The target is a DUF1801 domain-containing protein from the Terrabacteria group: MTKTILSSKSKSTQNTTSVKEFIASLDKQTLKDSKVLVEMMQGISGSKPKLWNVGTIGFDSYHYKYDSGREGDSFIIGFYPRKGKITVYMMDGTARYSELLAKLGRHTTTGYCVYIKHLGDVELPILEQIMQRSYENIKSQDGHINQILWKAEK

The starting design is a minibinder of 83 residues: SAERARLIRQALDGPEPAHIRANNVKELLEDSGEADELVARLQREFRRAFSGPSREAQNRALDRVLRENRPEIEAEIRRLEAQ

Structure prediction before any mutation:
């Protein structure tokens, strides 16, 4: 009776072969940038890349559960590579990184996304510092991310 | 195309938090070049959702935006499948 749909459905559907094939299918510039990001995020997380939904490459994972009862799994850090537009996901939001983002170089943001045309437009050490801090912030939440981050954002 | 339509369905119904799903749906629709009015509406409604007081409140609002716009998103999926 204690079986939950979540435990049977909250899984990565990907393997490392799928990531290599996906990256190999990208245009030359995006492939090059994706290899840099994979190396960076693998170094930060200690986790191999996995292909998440729709071509998002994610590293490590956490479980989220909202007060509404909605729950699922997510990657901790990751990116969505596309020709002329790379989305870097900030799972703890972009607002807390405003000072580092001001030093990043050419980009735009939404609440949880940093958009970059090409990695040549940005300072990679700054991007790495942002991603390192975001990874550690999410990892330190130990599965209670929404409650802890909610309090911090107030 | 049928592949883009499939990807939009996967993004819409995936296990990720709403802020990832919403961004993926918007970007896939935007790349089609044929859903400008829907994309503009989604962008405006997502921007309003990001003003929420917490991550959970923002994600609940984004889920609501996706749910309320699902008929239009499904209509665009069907148009892409017919191409």
């Amino acid at each position: 009776m204690t079986k939950t749909i979540l435990s049977s459905k909250s899984k990565s559907t990907q393997n490392t072969t799928s990531v290599k094939e996906f990256i190999a299918s990208l245009d030359k510039q995006t492939l090059k940038d994706s290899k840099v990001l994979v190396e960076m995020m693998q170094g930060i997380s200690g986790s191999k890349p996995k292909l998440w939904n729709v071509g998002t490459i994610g590293f490590d994972s956490y479980h989220y559960k909202y007060d509404s009862g909605r729950e699922g799994d997510s990657f901790i850090i990751g990116f969505y590579p596309r020709k002329g537009k790379i989305t870097v996901y900030m799972m703890d939001g972009t607002a807390r990184y405003s000072e580092l983002l001001a030093k990043l170089g050419r980009h735009t943001t939404t609440g949880y996304c940093v958009y970059i045309k090409h990695l040549g437009d940005v300072e990679l050490p700054i991007l790495e510092q942002i991603m390192q801090r975001s990874y550690e912030n999410i990892k330190s939440q130990d599965g209670h991310i929404n409650q802890i981050l909610w309090k911090a954002e107030k | 195309s049928a592949e883009r339509a499939r990807l939009i369905r996967q993004a819409l119904d995936g296990p990720e938090p709403a802020h990832i799903r919403a961004n993926n749906v918007k970007e896939l629709l935007e790349d089609s070049g044929e859903a400008d009015e829907l994309v503009a509406r989604l962008q405006r409604e997502f921007r309003r959702a990001f003003s929420g007081p917490s991550r959970e409140a923002q994600n609940r609002a984004l889920d609501r935006v996706l749910r309320e716009n699902r008929p239009e998103i499904e209509a665009e999926i069907r148009r892409l499948e017919a191409q």

The site lies mostly on target strands rich in tyrosine. The binder's helix 2 covers target F75, Y89, M91 and Y115 and offers acidic side chains to target R82 and K85. Helix 1 and the following loop meet target N53, V54 and Y64, while helices 3 and 4 gather around target Y112, with helix 4 also reaching target Y66. Every structure and outcome here comes from computation, with nothing measured in a laboratory. Each candidate edits the best design so far, and its edits carry forward only if it does better.

Q: Binder P15, in the loop, hydrogen-bonds through its backbone to target Y64, and binder F50, in helix 3, rests against target G111 and Y112. What does P15F/F50E do?

A: It is predicted to improve binding, and both edits are kept. Binder F15 retains the backbone bond and touches target S10. Binder E50 still lies against target Y112 and adds a hydrogen bond to the target G111 backbone, which a phenyl ring cannot supply. Either edit could account for the gain.

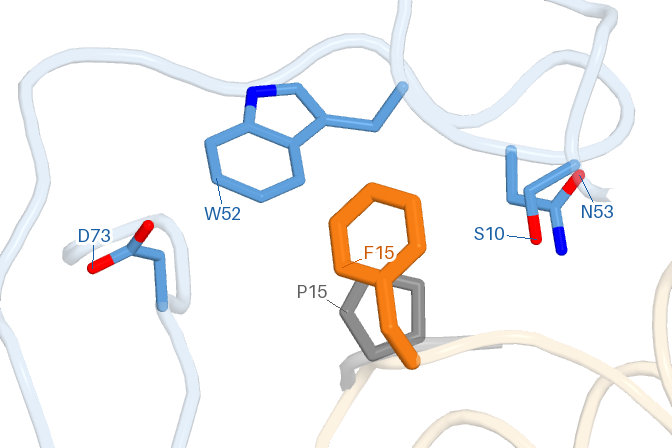
P15F is shown near target S10, W52 and N53, with the old side chain gray, the new one orange and target residues blue. Here and below, any dashes link polar atoms that lie close in one sampled model; the text follows the consensus of the predictions, so the two can differ.

Q: In helix 2, binder E27 forms a salt bridge with target R82 and contacts target Y80 and T87. In helix 4, binder E56 and N59 touch target Y66, the former also meeting target D67. How does E27K/E56R/N59T fare?

A: Binding is predicted to be severely impaired. No reliable placement of the binder emerges, so new contacts cannot be read. Repulsion between the new lysine and target R82 is one plausible cause.

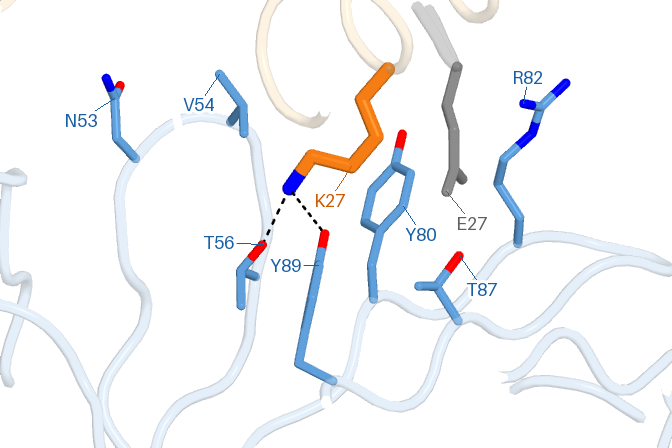
E27K is shown with target Y80, R82 and T87.

Q: Binder G14, in the loop, grazes target N53. Binder N23, in helix 2, hydrogen-bonds to target Y89 and Y115, and binder R55, in helix 4, to target Y62. What follows from G14N/N23L/R55Y?

A: This candidate is predicted to impair binding greatly. Its position on the target is uncertain. Leucine cannot reproduce asparagine's side-chain hydrogen bonds, which may matter, as may the loss of a flexible loop glycine.

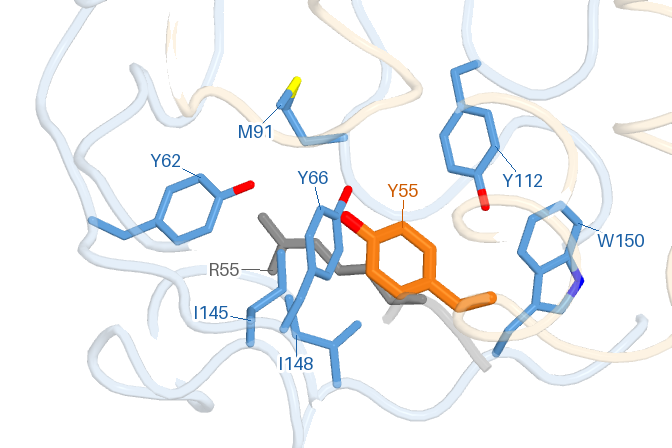
R55Y is shown with target Y62, Y112 and I145.

Q: Binder E16, in the loop, bonds to the target N53 backbone. Binder K26, in helix 2, sits near the like charge of target K85, and binder Q58, in helix 4, hydrogen-bonds to target Y112. What about E16D/K26H/Q58M?

A: The prediction is much weaker binding. Binder D16 bonds to target N53, binder H26 finds no lasting partner, and binder M58 touches target Y112 without a hydrogen bond. That missing bond may contribute, along with one lost between binder E27 and target T87.

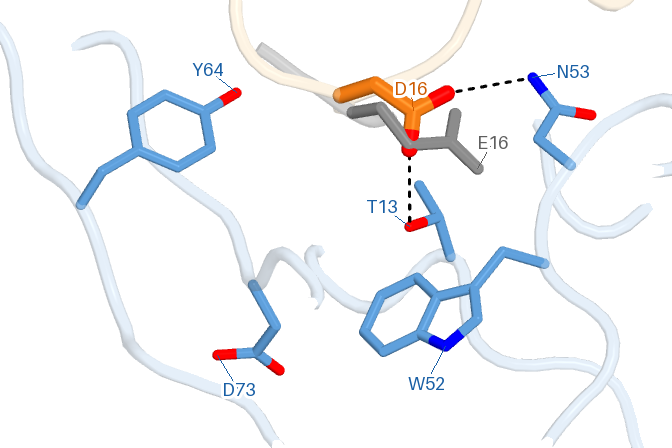
E16D is shown with target W52, N53 and Y64.

Q: Binder A2, in helix 1, has no regular partner, while binder R55 bonds to target Y62 and leans on target I145. What does A2E/R55E bring?

A: It is predicted to impair binding. Binder position 2 stays unengaged, and binder E55 settles against target Y112. The likely cost is giving up a hydrogen bond without gaining another.

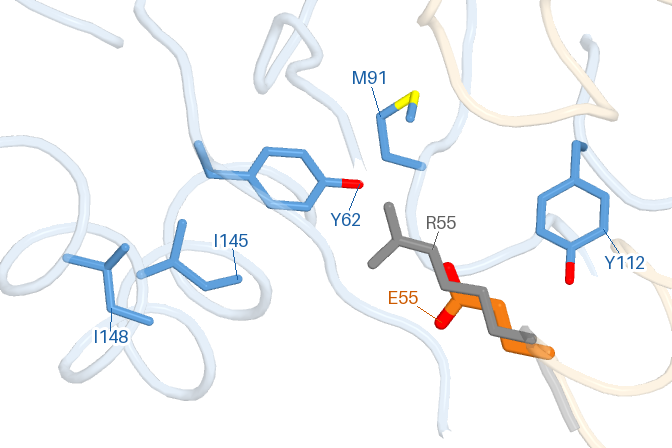
R55E is shown with target Y62, Y112 and I145.

Q: Binder L7, in helix 1, touches target V54. Binder E56 bonds to the target D67 backbone, and binder Q58 to target Y112. How does L7H/E56H/Q58L compare?

A: Predicted binding is sharply impaired. Binder H7 still touches target V54, but binder H56 leaves target Y66 and D67 for target L149, and binder L58 offers target Y112 only packing. Helix 4 appears to need polar anchoring that these contacts do not replace.

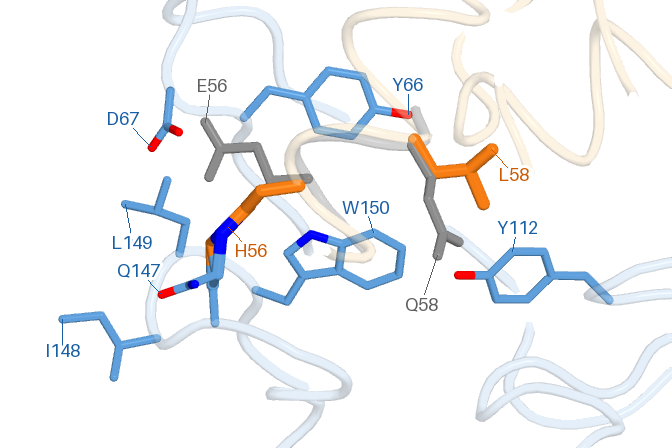
E56H and Q58L are shown with target Y66, D67, Y112 and L149.

Q: Binder N23 bonds to target Y89 and Y115, and binder E50 to the target G111 backbone. What happens with N23H/E50F, which restores the starting phenylalanine?

A: The pair is predicted to impair binding strongly. Binder H23 keeps both tyrosine bonds and adds one to target T87, as binder E27 loses its own there. Binder F50 packs without the backbone bond. That loss, or histidine's extra bulk, could be responsible.

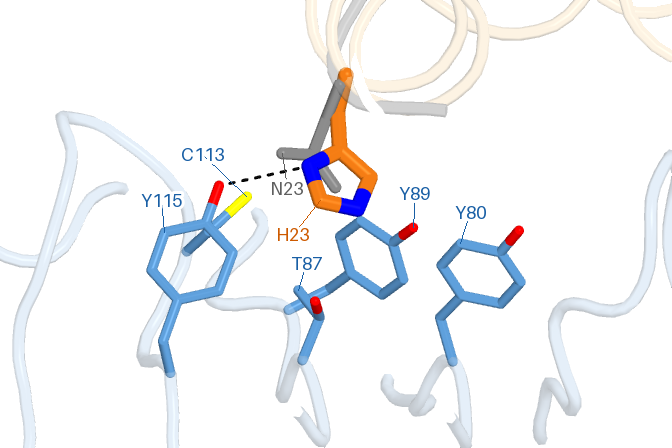
N23H is shown with target T87, Y89 and Y115.

Q: In helix 2, binder H19 lies against target M91 and Y112, and binder D31 forms a salt bridge with target R82. What does H19Y/D31S do?

A: Binding is expected to suffer greatly. Binder Y19 adds a bond to the target M91 backbone, but binder S31 makes only a neutral hydrogen bond to target R82, and binder R55 loses its bond to target Y62. The losses seem to outweigh the addition.

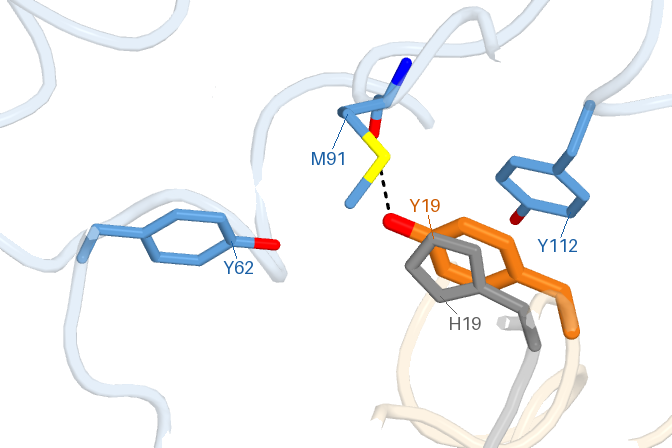
H19Y is shown with target Y62, M91 and Y112.

Q: Binder R55 reaches target Y62 and I145, while binder Q58 bonds to target Y112. What if both are shortened, as R55N/Q58N?

A: This is predicted to improve binding, and both edits carry forward. Each asparagine lies against target Y112 and hydrogen-bonds to it. Two short amides may suit a tyrosine, with its ring and hydroxyl, while giving up less freedom of motion than longer side chains.

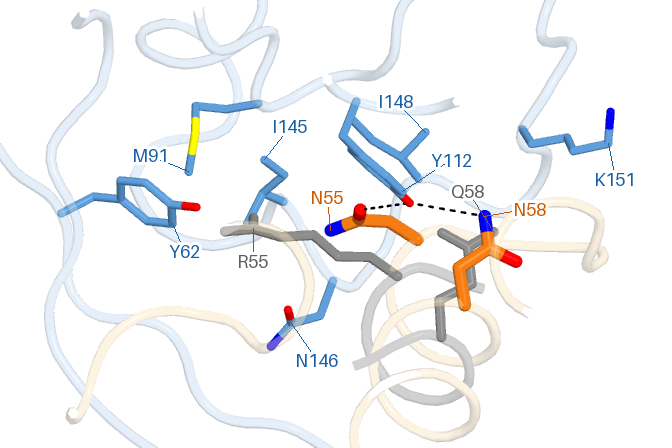
R55N and Q58N are shown with target Y62, Y112 and I145.

Q: Binder E3, in helix 1, touches target K3, and binder E50 bonds to the target G111 backbone. How does E3Q/E50R fare?

A: It is predicted to impair binding severely. Binder Q3 disengages. Binder R50 touches target T110 and Y112 and forms a salt bridge with target E153, but the backbone bond is gone. The new charge pair apparently cannot make up for what is lost.

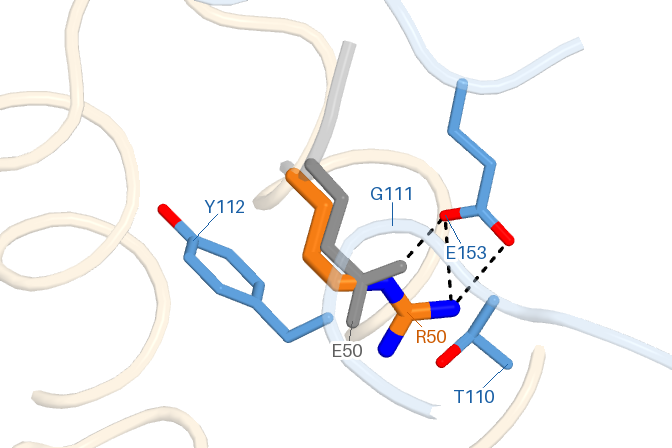
E50R is shown with target G111, Y112 and E153.

Q: Binder A11, in helix 1, sits against target V54, and binder E50 holds target G111 and Y112. What about A11S/E50K?

A: Predicted binding falls steeply. Binder S11 only skims the target, and binder K50 retains just the packing with target Y112. Phenylalanine, arginine and lysine all lack glutamate's bond to target G111, which suggests that it matters, though none is tested alone.

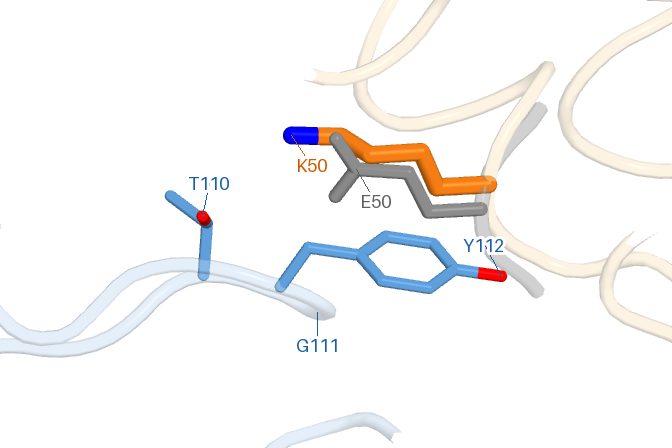
E50K is shown with target T110, G111 and Y112.

Q: Binder Q10, in helix 1, hydrogen-bonds to target N53 and the target L6 backbone, and binder N55 to target Y112. What comes of Q10M/N55P?

A: These edits are predicted to impair binding. Binder M10 keeps its backbone bond to target N53 and touches target V54, while binder P55 hardly reaches target Y112. Both give up side-chain hydrogen bonds, a likely source of the decline.

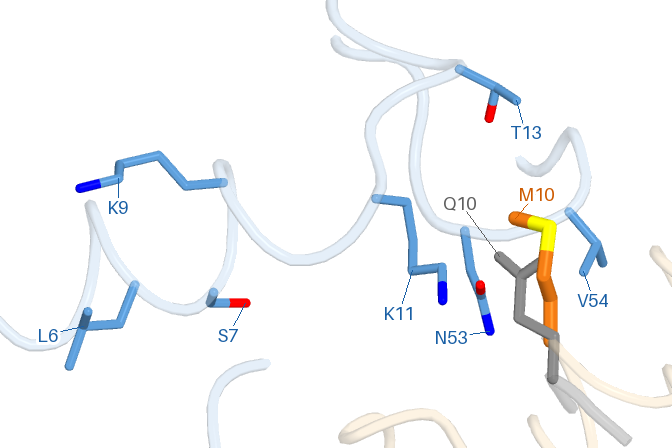
Q10M is shown with target L6, N53 and V54.

Q: Binder F15 contacts target K11 and Y64. In helix 2, binder N24 bonds to target Y89, and binder E27 pairs with target R82 and bonds to target T87. What does F15Q/N24Q/E27L do?

A: Binding is predicted to improve, so all three edits stay. Binder Q15 keeps the backbone bond to target Y64. The longer binder Q24 bonds to target T56 and the target N53 backbone. Binder L27 nestles against target Y80, R82 and K85, and binder N23 picks up target T87. Arginine and lysine have long hydrocarbon stems, which may explain how leucine can replace a salt bridge, although the credit cannot be divided.

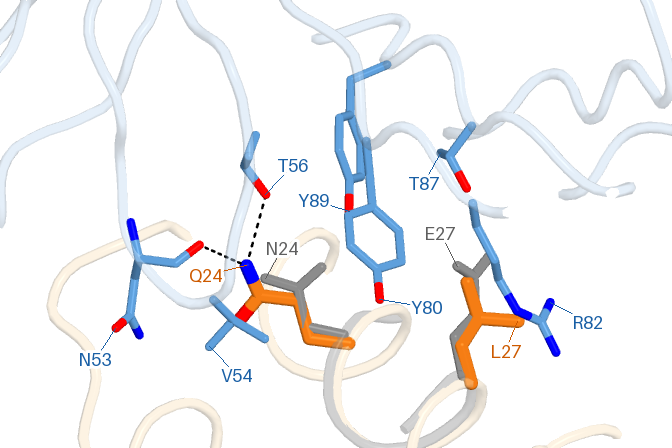
E27L and N24Q are shown with target N53, T56, Y80 and R82.

Q: Binder Q10 bonds to target N53, and binder N23 now to target T87, Y89 and Y115. How does Q10H/N23I compare?

A: It is predicted to impair binding greatly. Binder H10 merely brushes target N53, and binder I23 packs against target Y89, Y112 and C113 without hydrogen bonds. Covering a cluster of hydroxyls with a nonpolar side chain is probably costly.

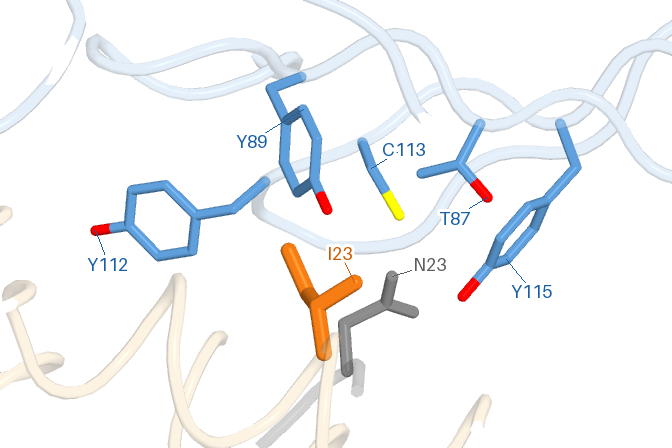
N23I is shown with target T87, Y89 and Y115.

Q: Binder Q15 and E16 bond through their backbones to target Y64, the latter also meeting target W52 and N53. Binder D31 pairs with target R82. What follows from Q15T/E16K/D31Q?

A: Binding is predicted to be far weaker. The complex has no dependable arrangement, so contacts cannot explain the result. Removing two acidic side chains might loosen the loop and helix 2 together.

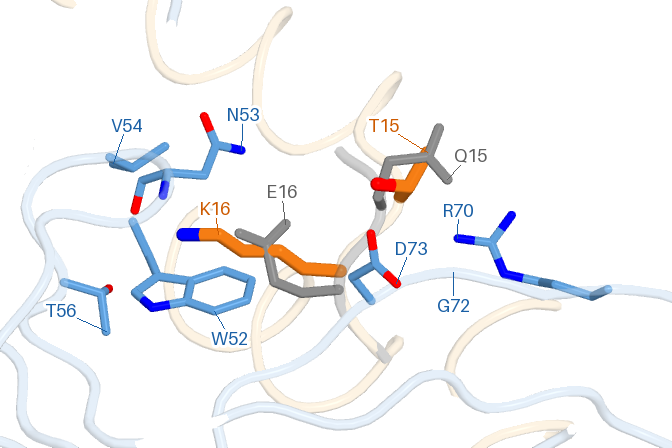
E16K and Q15T are laid onto the earlier design's pose, near target W52, N53 and D73.

Q: Binder E16 touches target W52 and bonds to the target N53 backbone, while binder R60, in helix 4, grazes target Y66 and S68. What does E16D/R60Q bring?

A: Predicted binding is essentially unchanged, and the edits are not kept. Binder D16 bonds to target N53 and retains the backbone link to target Y64, while binder Q60 stays peripheral. Aspartate seems tolerable here, hinting that the cost of E16D/K26H/Q58M lies with its other edits.

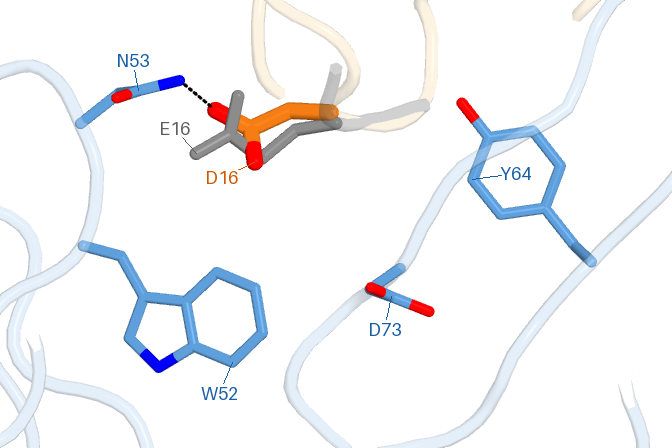
E16D is shown beside target W52, N53, Y64 and D73.

Q: Binder E16 holds target W52, N53 and Y64, binder R21 in helix 2 lies near the like charge of target R70, and binder R60 skims target Y66 and S68. What about E16K/R21K/R60G?

A: The combination is predicted to impair binding. Binder K16 makes only glancing contact, binder K21 and G60 have no stable partners, and binder Q15 loses its bond to target Y64. Lysine may unseat the loop, and glycine may also weaken helix 4.

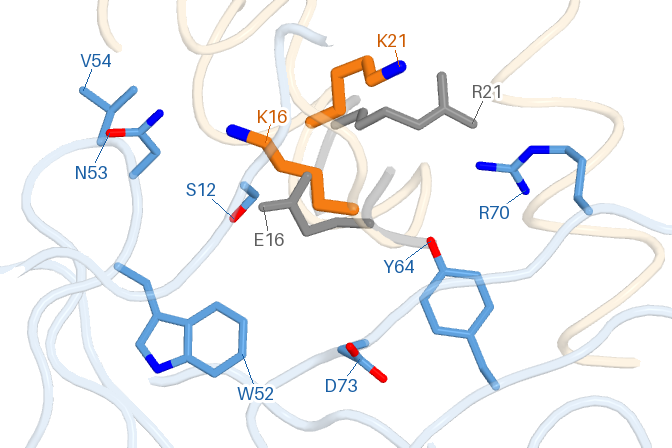
E16K and R21K are shown with target N53, Y64 and R70.

Q: Binder E3 now has no lasting contact, and binder Q15 bonds through its backbone to target Y64. How does E3D/Q15E fare?

A: Little change in binding is predicted, so the best design so far stands. Binder D3 remains unengaged, and binder E15 keeps the bond despite approaching the like charge of target D73. A backbone contact can plausibly accommodate many side chains.

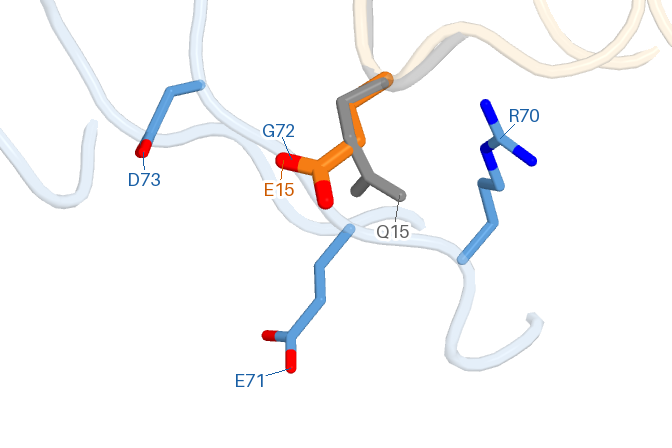
Q15E is shown with target R70, E71 and D73.

Q: Binder E30, in helix 2, forms salt bridges with target R82 and K85. Binder E56 bonds to target Q147 and the target D67 backbone, close to that aspartate's charge. What does E30I/E56Q do?

A: Binding is predicted to stay about level, and neither edit is adopted. Binder I30 scarcely meets target R82, while binder Q56 keeps the backbone bond but loses target Q147. Either the salt bridges contribute little, or relief from repulsion offsets their loss.

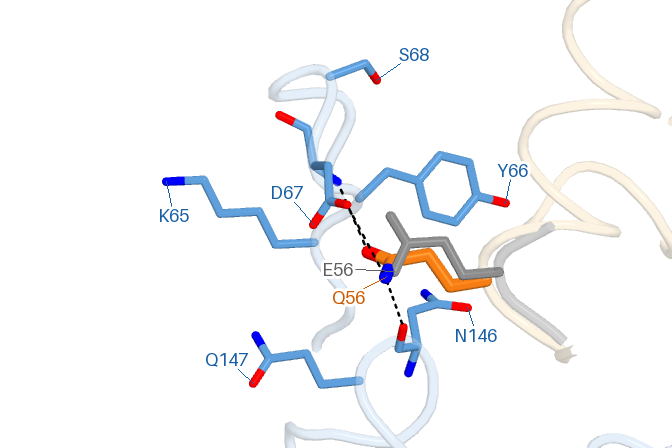
E56Q is shown with target Y66, D67 and Q147.

The best design overall carries P15Q/N24Q/E27L/F50E/R55N/Q58N and is predicted to bind far better than the start: SAERARLIRQALDGQEPAHIRANQVKLLLEDSGEADELVARLQREFRRAESGPSNEANNRALDRVLRENRPEIEAEIRRLEAQ

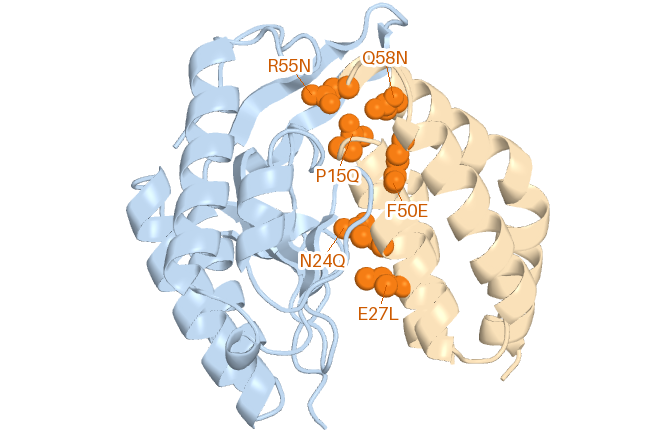
The final complex is shown with the target pale blue, the binder pale orange and side chains that differ from the start as orange spheres.

What does this target want from a binder? The predictions favor a helix 2 that combines packing with well-placed amides: binder I20 against target F75, Y89 and M91, binder N23 among the hydroxyls of target T87, Y89 and Y115, and binder Q24 reaching target N53 and T56. Beside target R82, they favor binder L27 for packing and binder D31 for charge. Around target Y112, they favor short amides at binder positions 55 and 58, with binder E50 bonding to the target G111 backbone. In the binder's loop, position 16 accepts either acidic residue, while position 15 works through its backbone and seems more permissive.

Because every candidate combines edits, these preferences remain inferences. On the binder, the predictions disfavor nonpolar or bulkier residues at 23, nonpolar ones at 58, positive charges at 16, 27 and 50, and loss of the acid at 31. Above all, they favor preserving the hydrogen bonds to target Y89, Y115, G111 and Y112, whose loss is generally not repaid by a new contact elsewhere.